# Editing a minibinder against a gamma carbonic anhydrase family protein

We begin with a helical minibinder of 94 residues, lying against a gamma carbonic anhydrase family protein from Alphaproteobacteria with its tail tucked into the target.

The starting design: PSERVEELLERFNAGNVEAIDELADLYDEDPDELLEFLEELVRQNPSPETQRILKIYRRMRAEGKDPEATVMKGLFIIVASDEKDQYIIDALSS

The target: MAVPIPALSAEYDGISPSLAGGSVAAGEGAAVLGRATLGAGARLGPFSVIRADGHYVEIGEGFHLGEHGTVHIEHEIYPTHIGHRVTAGAFAVIHACDVGDDCVIERGAVILDGAKIGSGAVITAGSVVFPRKVLEGGWIYAGVPARPVAPVSAAERDSHRDRVRAERPTGHATRRSATTLDGFVAPTARVTGDVVTGDGVGIWYGCILDAGAHRIEIGAGTNIQDNSILSCGTGDIVIGPEVTVGHNVTMSECRIEAKSLIGIGSILAPGTVVESDVLLAAGAHTEPGQRITAEQVWAGRPARPIAEMDERKRRILSATPPTYRAYAASFQSVTHRPLAG

Here is the predicted structure of the unmutated complex.
Amino acid sequence: MAVPIPALSAEYDGISPSLAGGSVAAGEGAAVLGRATLGAGARLGPFSVIRADGHYVEIGEGFHLGEHGTVHIEHEIYPTHIGHRVTAGAFAVIHACDVGDDCVIERGAVILDGAKIGSGAVITAGSVVFPRKVLEGGWIYAGVPARPVAPVSAAERDSHRDRVRAERPTGHATRRSATTLDGFVAPTARVTGDVVTGDGVGIWYGCILDAGAHRIEIGAGTNIQDNSILSCGTGDIVIGPEVTVGHNVTMSECRIEAKSLIGIGSILAPGTVVESDVLLAAGAHTEPGQRITAEQVWAGRPARPIAEMDERKRRILSATPPTYRAYAASFQSVTHRPLAG
Amino acid sequence: PSERVEELLERFNAGNVEAIDELADLYDEDPDELLEFLEELVRQNPSPETQRILKIYRRMRAEGKDPEATVMKGLFIIVASDEKDQYIIDALSS
Repeated sequence: MAVPIPALSAEYDGISPSLAGGSVAAGEGAAVLGRATLGAGARLGPFSVIRADGHYVEIGEGFHLGEHGTVHIEHEIYPTHIGHRVTAGAFAVIHACDVGDDCVIERGAVILDGAKIGSGAVITAGSVVFPRKVLEGGWIYAGVPARPVAPVSAAERDSHRDRVRAERPTGHATRRSATTLDGFVAPTARVTGDVVTGDGVGIWYGCILDAGAHRIEIGAGTNIQDNSILSCGTGDIVIGPEVTVGHNVTMSECRIEAKSLIGIGSILAPGTVVESDVLLAAGAHTEPGQRITAEQVWAGRPARPIAEMDERKRRILSATPPTYRAYAASFQSVTHRPLAG
Repeated sequence: PSERVEELLERFNAGNVEAIDELADLYDEDPDELLEFLEELVRQNPSPETQRILKIYRRMRAEGKDPEATVMKGLFIIVASDEKDQYIIDALSS
């Protein structure tokens, strides 16, 4: 039996998480970091992440966060607020937004910066709620971007909630990682096989990097954000320098060239090549062997070009790797402690 | 506020994302004029978002840090309104 990874907490900028009653029900490898406030009765799935580093996170009572679910902020710009009795499924991402009471956010759904979700809404599996969207409560929303499908009764919403809460962990069972990599490797990350990193690389909480019989190379200054899964299939994964791989990205053998950003929740199909200075939008799915052309913005399922890069987008994009290096330096300097269960 | 700042405010308030390019140019030319823009933006539209961006600008400048990328991202998020802009913003979430 592999040794379980404890659920962990850590301070950020001198501020530790605040847990109602002093404890939280948390699965293996769950992490709650920084200025996060959780109401009573929260349940955190294995390798779920609540990271309140560059802004605060406030969560009401009865929060359910599934396996590899991710809650994060937007550095300096947006906190995250989550109301009472919210249920988020496995691999869901709640990012820098405001989620009303009793919402159900199904498996792999993504809610982005500045969005406001009214109470009792259901965001269906894999849907993406775009930045600053205001979604009326009491509806089912689906798609990329998420759009209203039908009104939902409290009883029907609760049925959705119960199905999400009944999900069982998939158990990405890897043995404890070799820990000789340079740079920041979060204590809950699992890294196996031939993995090589350049200077200033960060591998964040809940990530799975499994090289199998191949090799994962990560260029200098690149950040692999929380709960991303890099699993070689029939070839190598090669990532250039100063790349940002957003939360909950999934990839197999592929190449990502320098200074590109892979948006939250994207899936890179085998053989994908993302050329340099690309912005790939949240929730994008590439096709096998697809080449994503340099200096463009790509989006959708399947991914297609929607805009050209320009100097302003490049300047904004270039701020993320240094921000993550600063975050990493902070977390490397503090003690991670078991979450009180 | 200067005539240039007033013109940029009018375009920004109308949802013109191209104003961001000119605001970045404004910052490159004269950071105090960008400050003037931010102060007037808050005066006209005192939302949590606009107030936070002004606070970020002031703090980072006082600390000797370059606020440009963070402030432009925040302003872009506020001003963008059509679906194409939203895809671009979502690509920049991190």

Every structure and binding effect here is computed, and none is measured.

Let's walk along the binder. From helix 2, Asp21 and Asp28 form salt bridges with target Arg312 and Arg315. Helices 4 and 5 meet the target loop running from Glu74 to Tyr78. Helix 6 lies across a largely nonpolar target surface that includes Phe130, Pro131 and Leu279. At the tip, binder Ser94 hydrogen-bonds to target residues including His247 and Tyr324.

Each trial edits the binder and is judged against the parent, the best design so far.

## Trial 1: E49W/I88Y/A91F

With E49W/I88Y/A91F, predicted affinity is far lower, and the parent stays. In the parent, binder Glu49 rests against target Tyr78, Ile88 against target Lys313, and Ala91 against target Leu279 and Ala281. The variant cannot be placed reliably, so we have no new contacts to read. A ring may not fit where alanine sits, but any of these bulky replacements could be responsible.

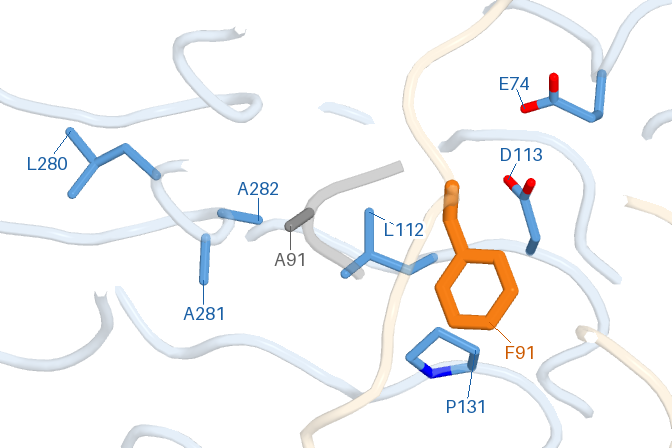
A91F laid onto the parent's pose near target Leu112, Pro131 and Ala281, with the old side chain gray, the new one orange and target residues blue. The close-ups each come from a single predicted structure, whose polar contacts are dashed; the text follows the consensus of the predictions, so the two can differ.

## Trial 2: S94T

S94T leaves the modelled interaction about as strong as before and is set aside. Threonine keeps serine's hydroxyl and its hydrogen bond to target Thr320, and now also nestles against that residue. Small contacts come and go elsewhere, without a net benefit.

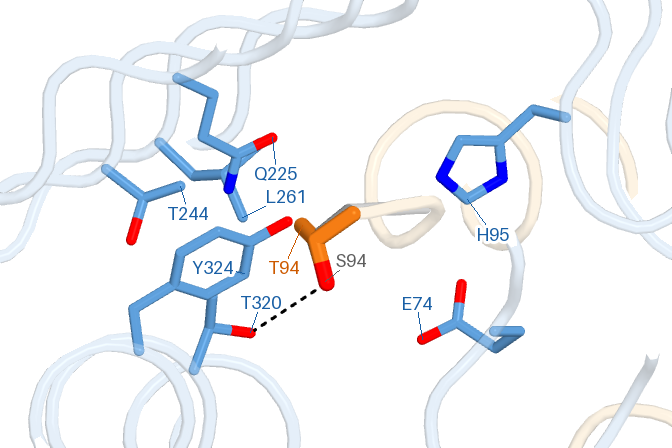
S94T among target Thr244, Leu261, Thr320 and Tyr324.

## Trial 3: D21P

In silico, D21P performs on a par with the parent, so Asp21 stays. Proline still touches target Arg312 but gives up the salt bridge. It also removes a negative charge close to target Asp310, so lost attraction and relieved repulsion may cancel.

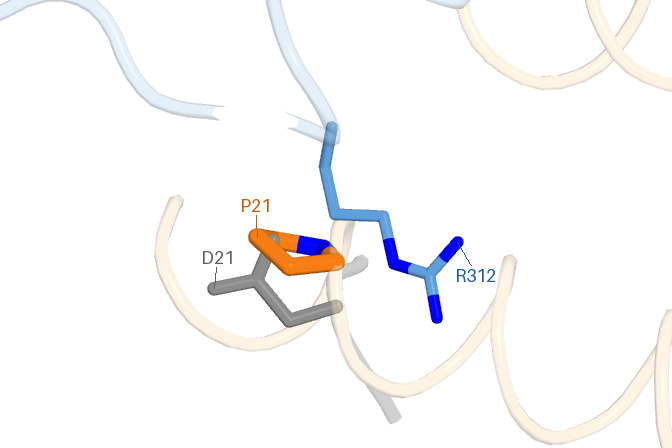
D21P beside target Arg312.

## Trial 4: I89A

I89A outperforms the parent in silico by a wide margin and takes its place. Both side chains touch target Pro131. Elsewhere, binder Gln86 gains a hydrogen bond to target Lys133 and binder Ser94 gains another to target Glu74, while binder Ile77 loses its backbone bond to target Arg132. Alanine is smaller and suits a helix better than isoleucine, so we might infer that helix 6 settles more comfortably.

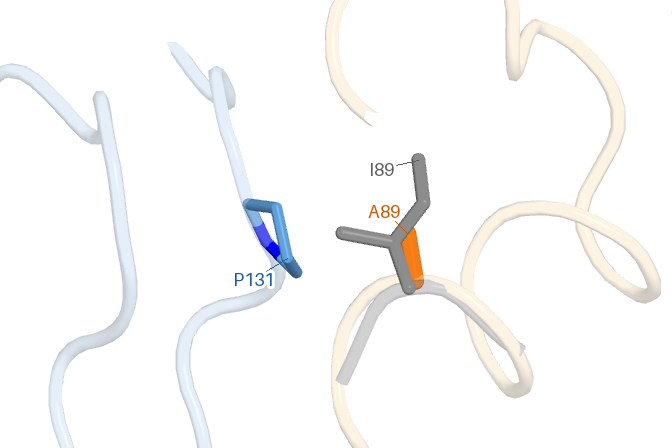
I89A next to target Pro131.

## Trial 5: Y87M/S94T

Predicted affinity is higher with Y87M/S94T, and both edits carry forward. Binder Met87 keeps tyrosine's contacts with target Phe130 and Ile306, while giving up target Ala299 and a hydrogen bond to the backbone of target Val144. Binder Thr94 adds packing and a hydrogen bond at target Thr320, plus a backbone bond to target His247. Since S94T alone is neutral on an earlier parent, flexible methionine is a tempting explanation, but this trial does not separate them.

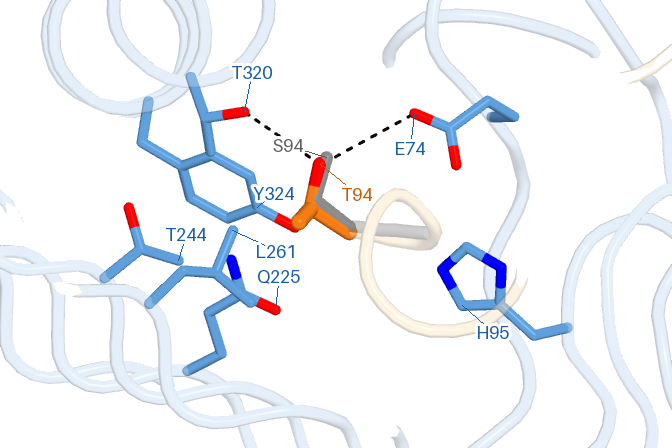
S94T with target Glu74, Thr320 and Tyr324 around it.

## Trial 6: E49A/K84R/M87Y

The modelled interaction gets much weaker with E49A/K84R/M87Y, and we keep the parent. Binder Ala49 loses glutamate's salt bridge to target Arg132 and only grazes target Tyr78. Binder Arg84 leans on target Ile306 but lacks lysine's hydrogen bond to that backbone. Binder Tyr87 recovers its earlier contacts. The lost polar links may matter, as may the returning ring; we cannot apportion the drop.

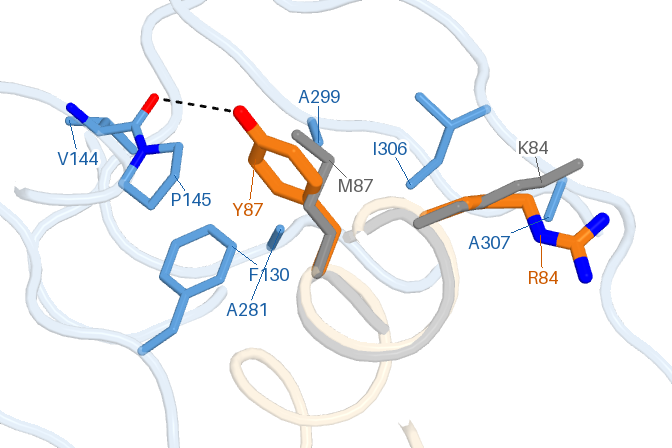
M87Y and K84R near target Phe130, Val144, Ile306 and Ala307.

## Trial 7: A24E

A24E makes no appreciable difference to predicted affinity and is dropped. Binder Ala24 has no lasting contact with the target, whereas glutamate reaches target Arg312. The charges are complementary, yet no salt bridge appears, which may be why the contact adds little.

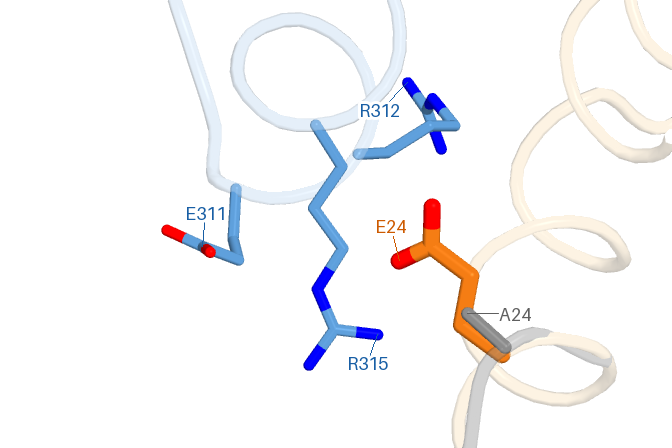
A24E facing target Glu311, Arg312 and Arg315.

## Trial 8: A24M

With A24M, the modelled interaction gets stronger, giving us a new parent. Methionine spans the gap that alanine leaves, lying against target Arg312, Arg315 and Ile316. Remember that arginine has a hydrocarbon stalk beneath its charged tip. Set beside the glutamate result, this suggests that the patch rewards a long nonpolar side chain.

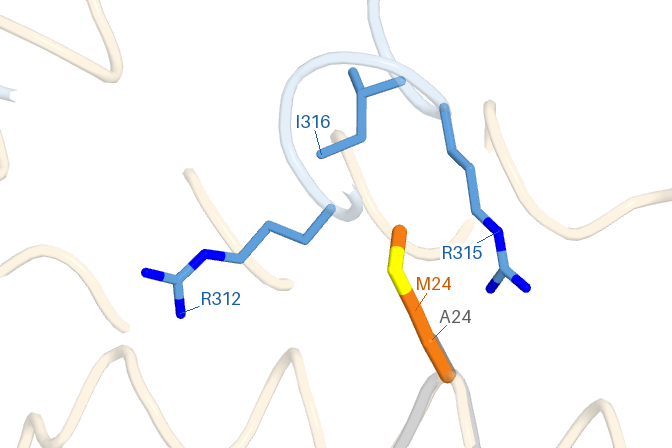
A24M alongside target Arg312, Arg315 and Ile316.

## Trial 9: E68L

E68L roughly matches the parent in silico and is not retained. Glutamate's salt bridge to target Arg315 gives way to a glancing touch from leucine, while binder Ala69 picks up target Ala319. Perhaps the new packing compensates, or perhaps this bridge contributes little.

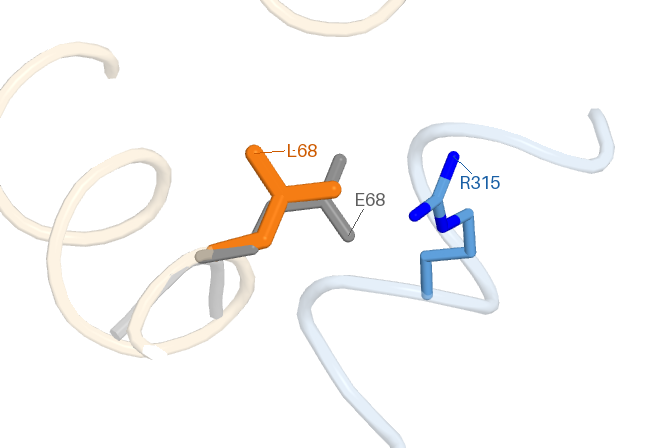
E68L near target Arg315.

## Trial 10: V17Q

For V17Q, predicted affinity is lower, so valine remains. Binder Val17 has no consistent target partner in this parent, and glutamine only brushes target Arg312. Other positions actually gain packing, including binder Phe76 against target Ile316. The contacts do not explain this result.

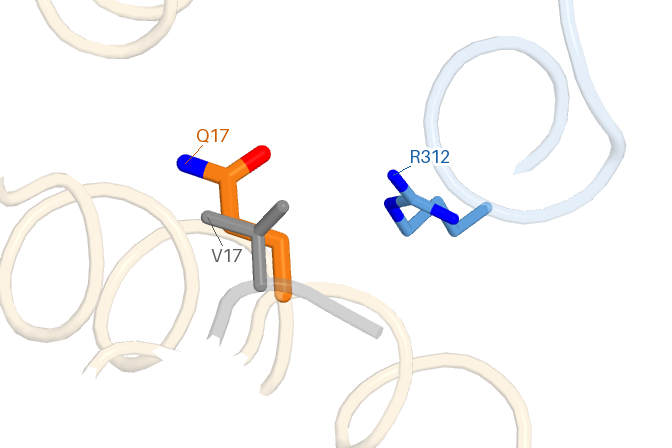
V17Q close to target Arg312.

## Trial 11: R59E/I88R/D90N

R59E/I88R/D90N underperforms in silico, and the parent stands. Reversing the charge at binder position 59 removes the salt bridge to target Glu76. Binder Arg88 still touches target Lys313, but brings a positive charge beside it where isoleucine brings none. Binder Asn90 preserves aspartate's contacts. Electrostatics at the first two positions is a plausible cause, though neither edit is tested alone.

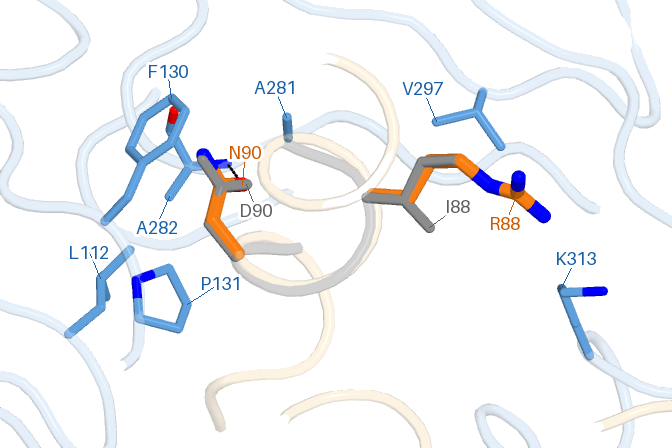
D90N and I88R with target Leu112, Pro131, Ala282 and Lys313.

## Trial 12: I77K/M87W/A89S

Under I77K/M87W/A89S, the modelled interaction gets far weaker, and nothing carries forward. No trustworthy placement emerges, so we reason from the parent. There, binder Ile77 lies against target Tyr78 and Arg132, where lysine could meet repulsion. Tryptophan could crowd the space binder Met87 occupies by target Phe130 and Ile306, and serine favors a helix less than alanine does. All of these remain conjectures.

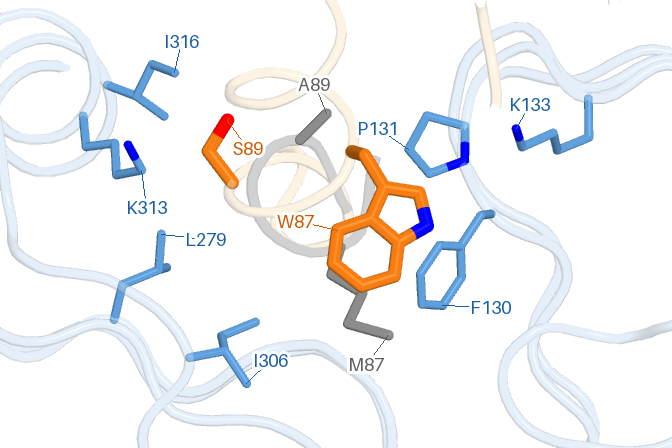
M87W and A89S near target Phe130, Pro131 and Ile306.

## Trial 13: E18D

Predicted affinity is essentially unchanged by E18D, and Glu18 stays. The edit shortens the side chain while keeping its charge. Neither version holds a steady target contact in this comparison, which fits the outcome.

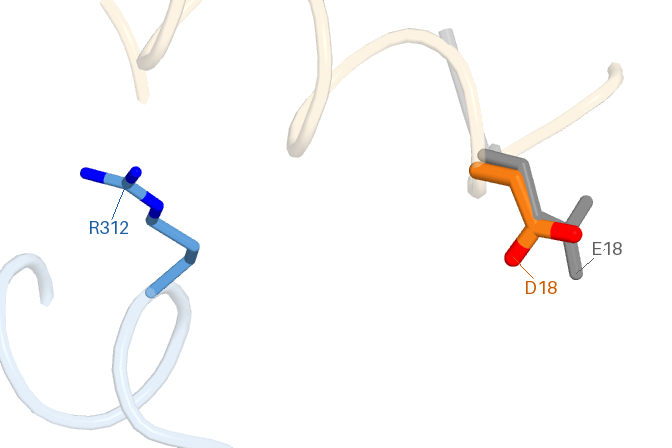
E18D in the vicinity of target Arg312.

## Trial 14: I56Y/D90M/S93I

I56Y/D90M/S93I outperforms in silico and becomes the parent. Binder Tyr56 keeps contact with target Glu76 but lets go of target Ile77. Binder Met90 surrenders aspartate's hydrogen bond to the backbone of target Ala282 and sits among target Leu112, Phe130, Pro131 and Ala281. Binder Ile93 trades serine's hydrogen bond to target Asp113 for packing against target His95, Leu112, Asp113 and Pro131. Covering this largely nonpolar patch may outweigh the lost bonds, although the gain belongs to the three edits together.

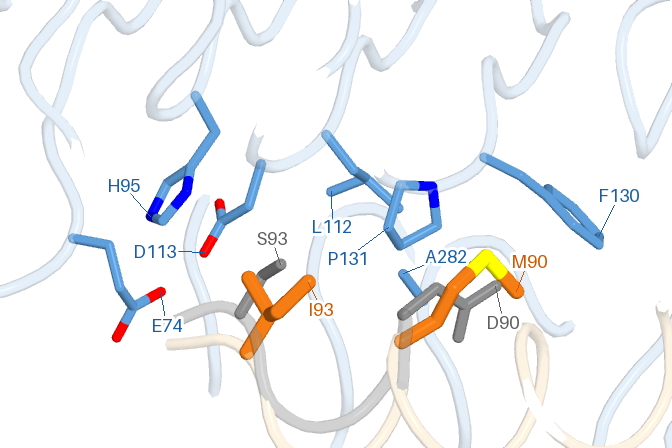
D90M and S93I among target His95, Leu112, Asp113, Phe130 and Pro131.

## Trial 15: D28S/E68G/A89K

D28S/E68G/A89K has lower predicted affinity and is not adopted. Binder Asp28 and Glu68 both form salt bridges with target Arg315, and neither replacement can. Glycine may also loosen helix 5. Binder Lys89 touches target Pro131 more fully than alanine does, returning bulk to a position where trimming it helps. Any of these changes could contribute.

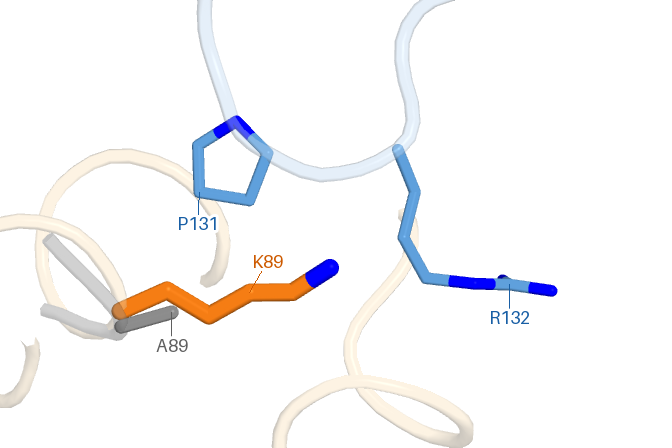
A89K beside target Pro131 and Arg132.

## The resulting design

The best design overall comes from trial 14. It carries A24M/I56Y/Y87M/I89A/D90M/S93I/S94T, its interface is modelled with confidence, and its predicted affinity is far higher than the starting design's.

Its sequence: PSERVEELLERFNAGNVEAIDELMDLYDEDPDELLEFLEELVRQNPSPETQRILKYYRRMRAEGKDPEATVMKGLFIIVASDEKDQMIAMALIT

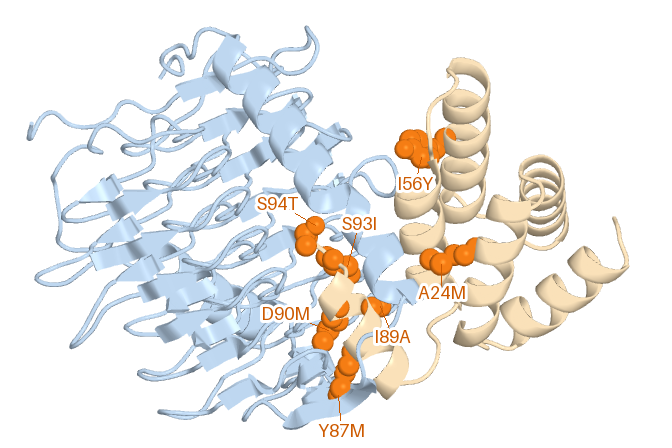
The whole final complex, with the target pale blue, the binder pale orange and side chains that differ from the start as orange spheres.

## What this target wants from a binder

The predictions favor a nonpolar face on helix 6 and the tail. Binder Met87, Met90 and Ile93 cover the patch around target Leu112, Phe130 and Pro131, though each arrives with other edits. Binder Ile88, Ala91 and Leu92 extend that face. The clearest single lesson is to keep binder position 89 small, with alanine. At position 94, serine or threonine can hydrogen-bond into the target.

On helix 2, the predictions favor a long nonpolar side chain at binder position 24, reaching target Ile316. Around these patches, the best design keeps complementary charges: binder Asp28 with target Arg315, Glu49 with target Arg132, and Arg59 with target Glu76. The salt bridges from binder positions 21 and 68 each appear dispensable alone.

The predictions argue against glutamine at binder position 17. More tentatively, since the evidence comes from combined edits, they disfavor large rings at 87, 88 and 91, positive charges at 77 and 88, and leaving target Arg315 without an acidic partner.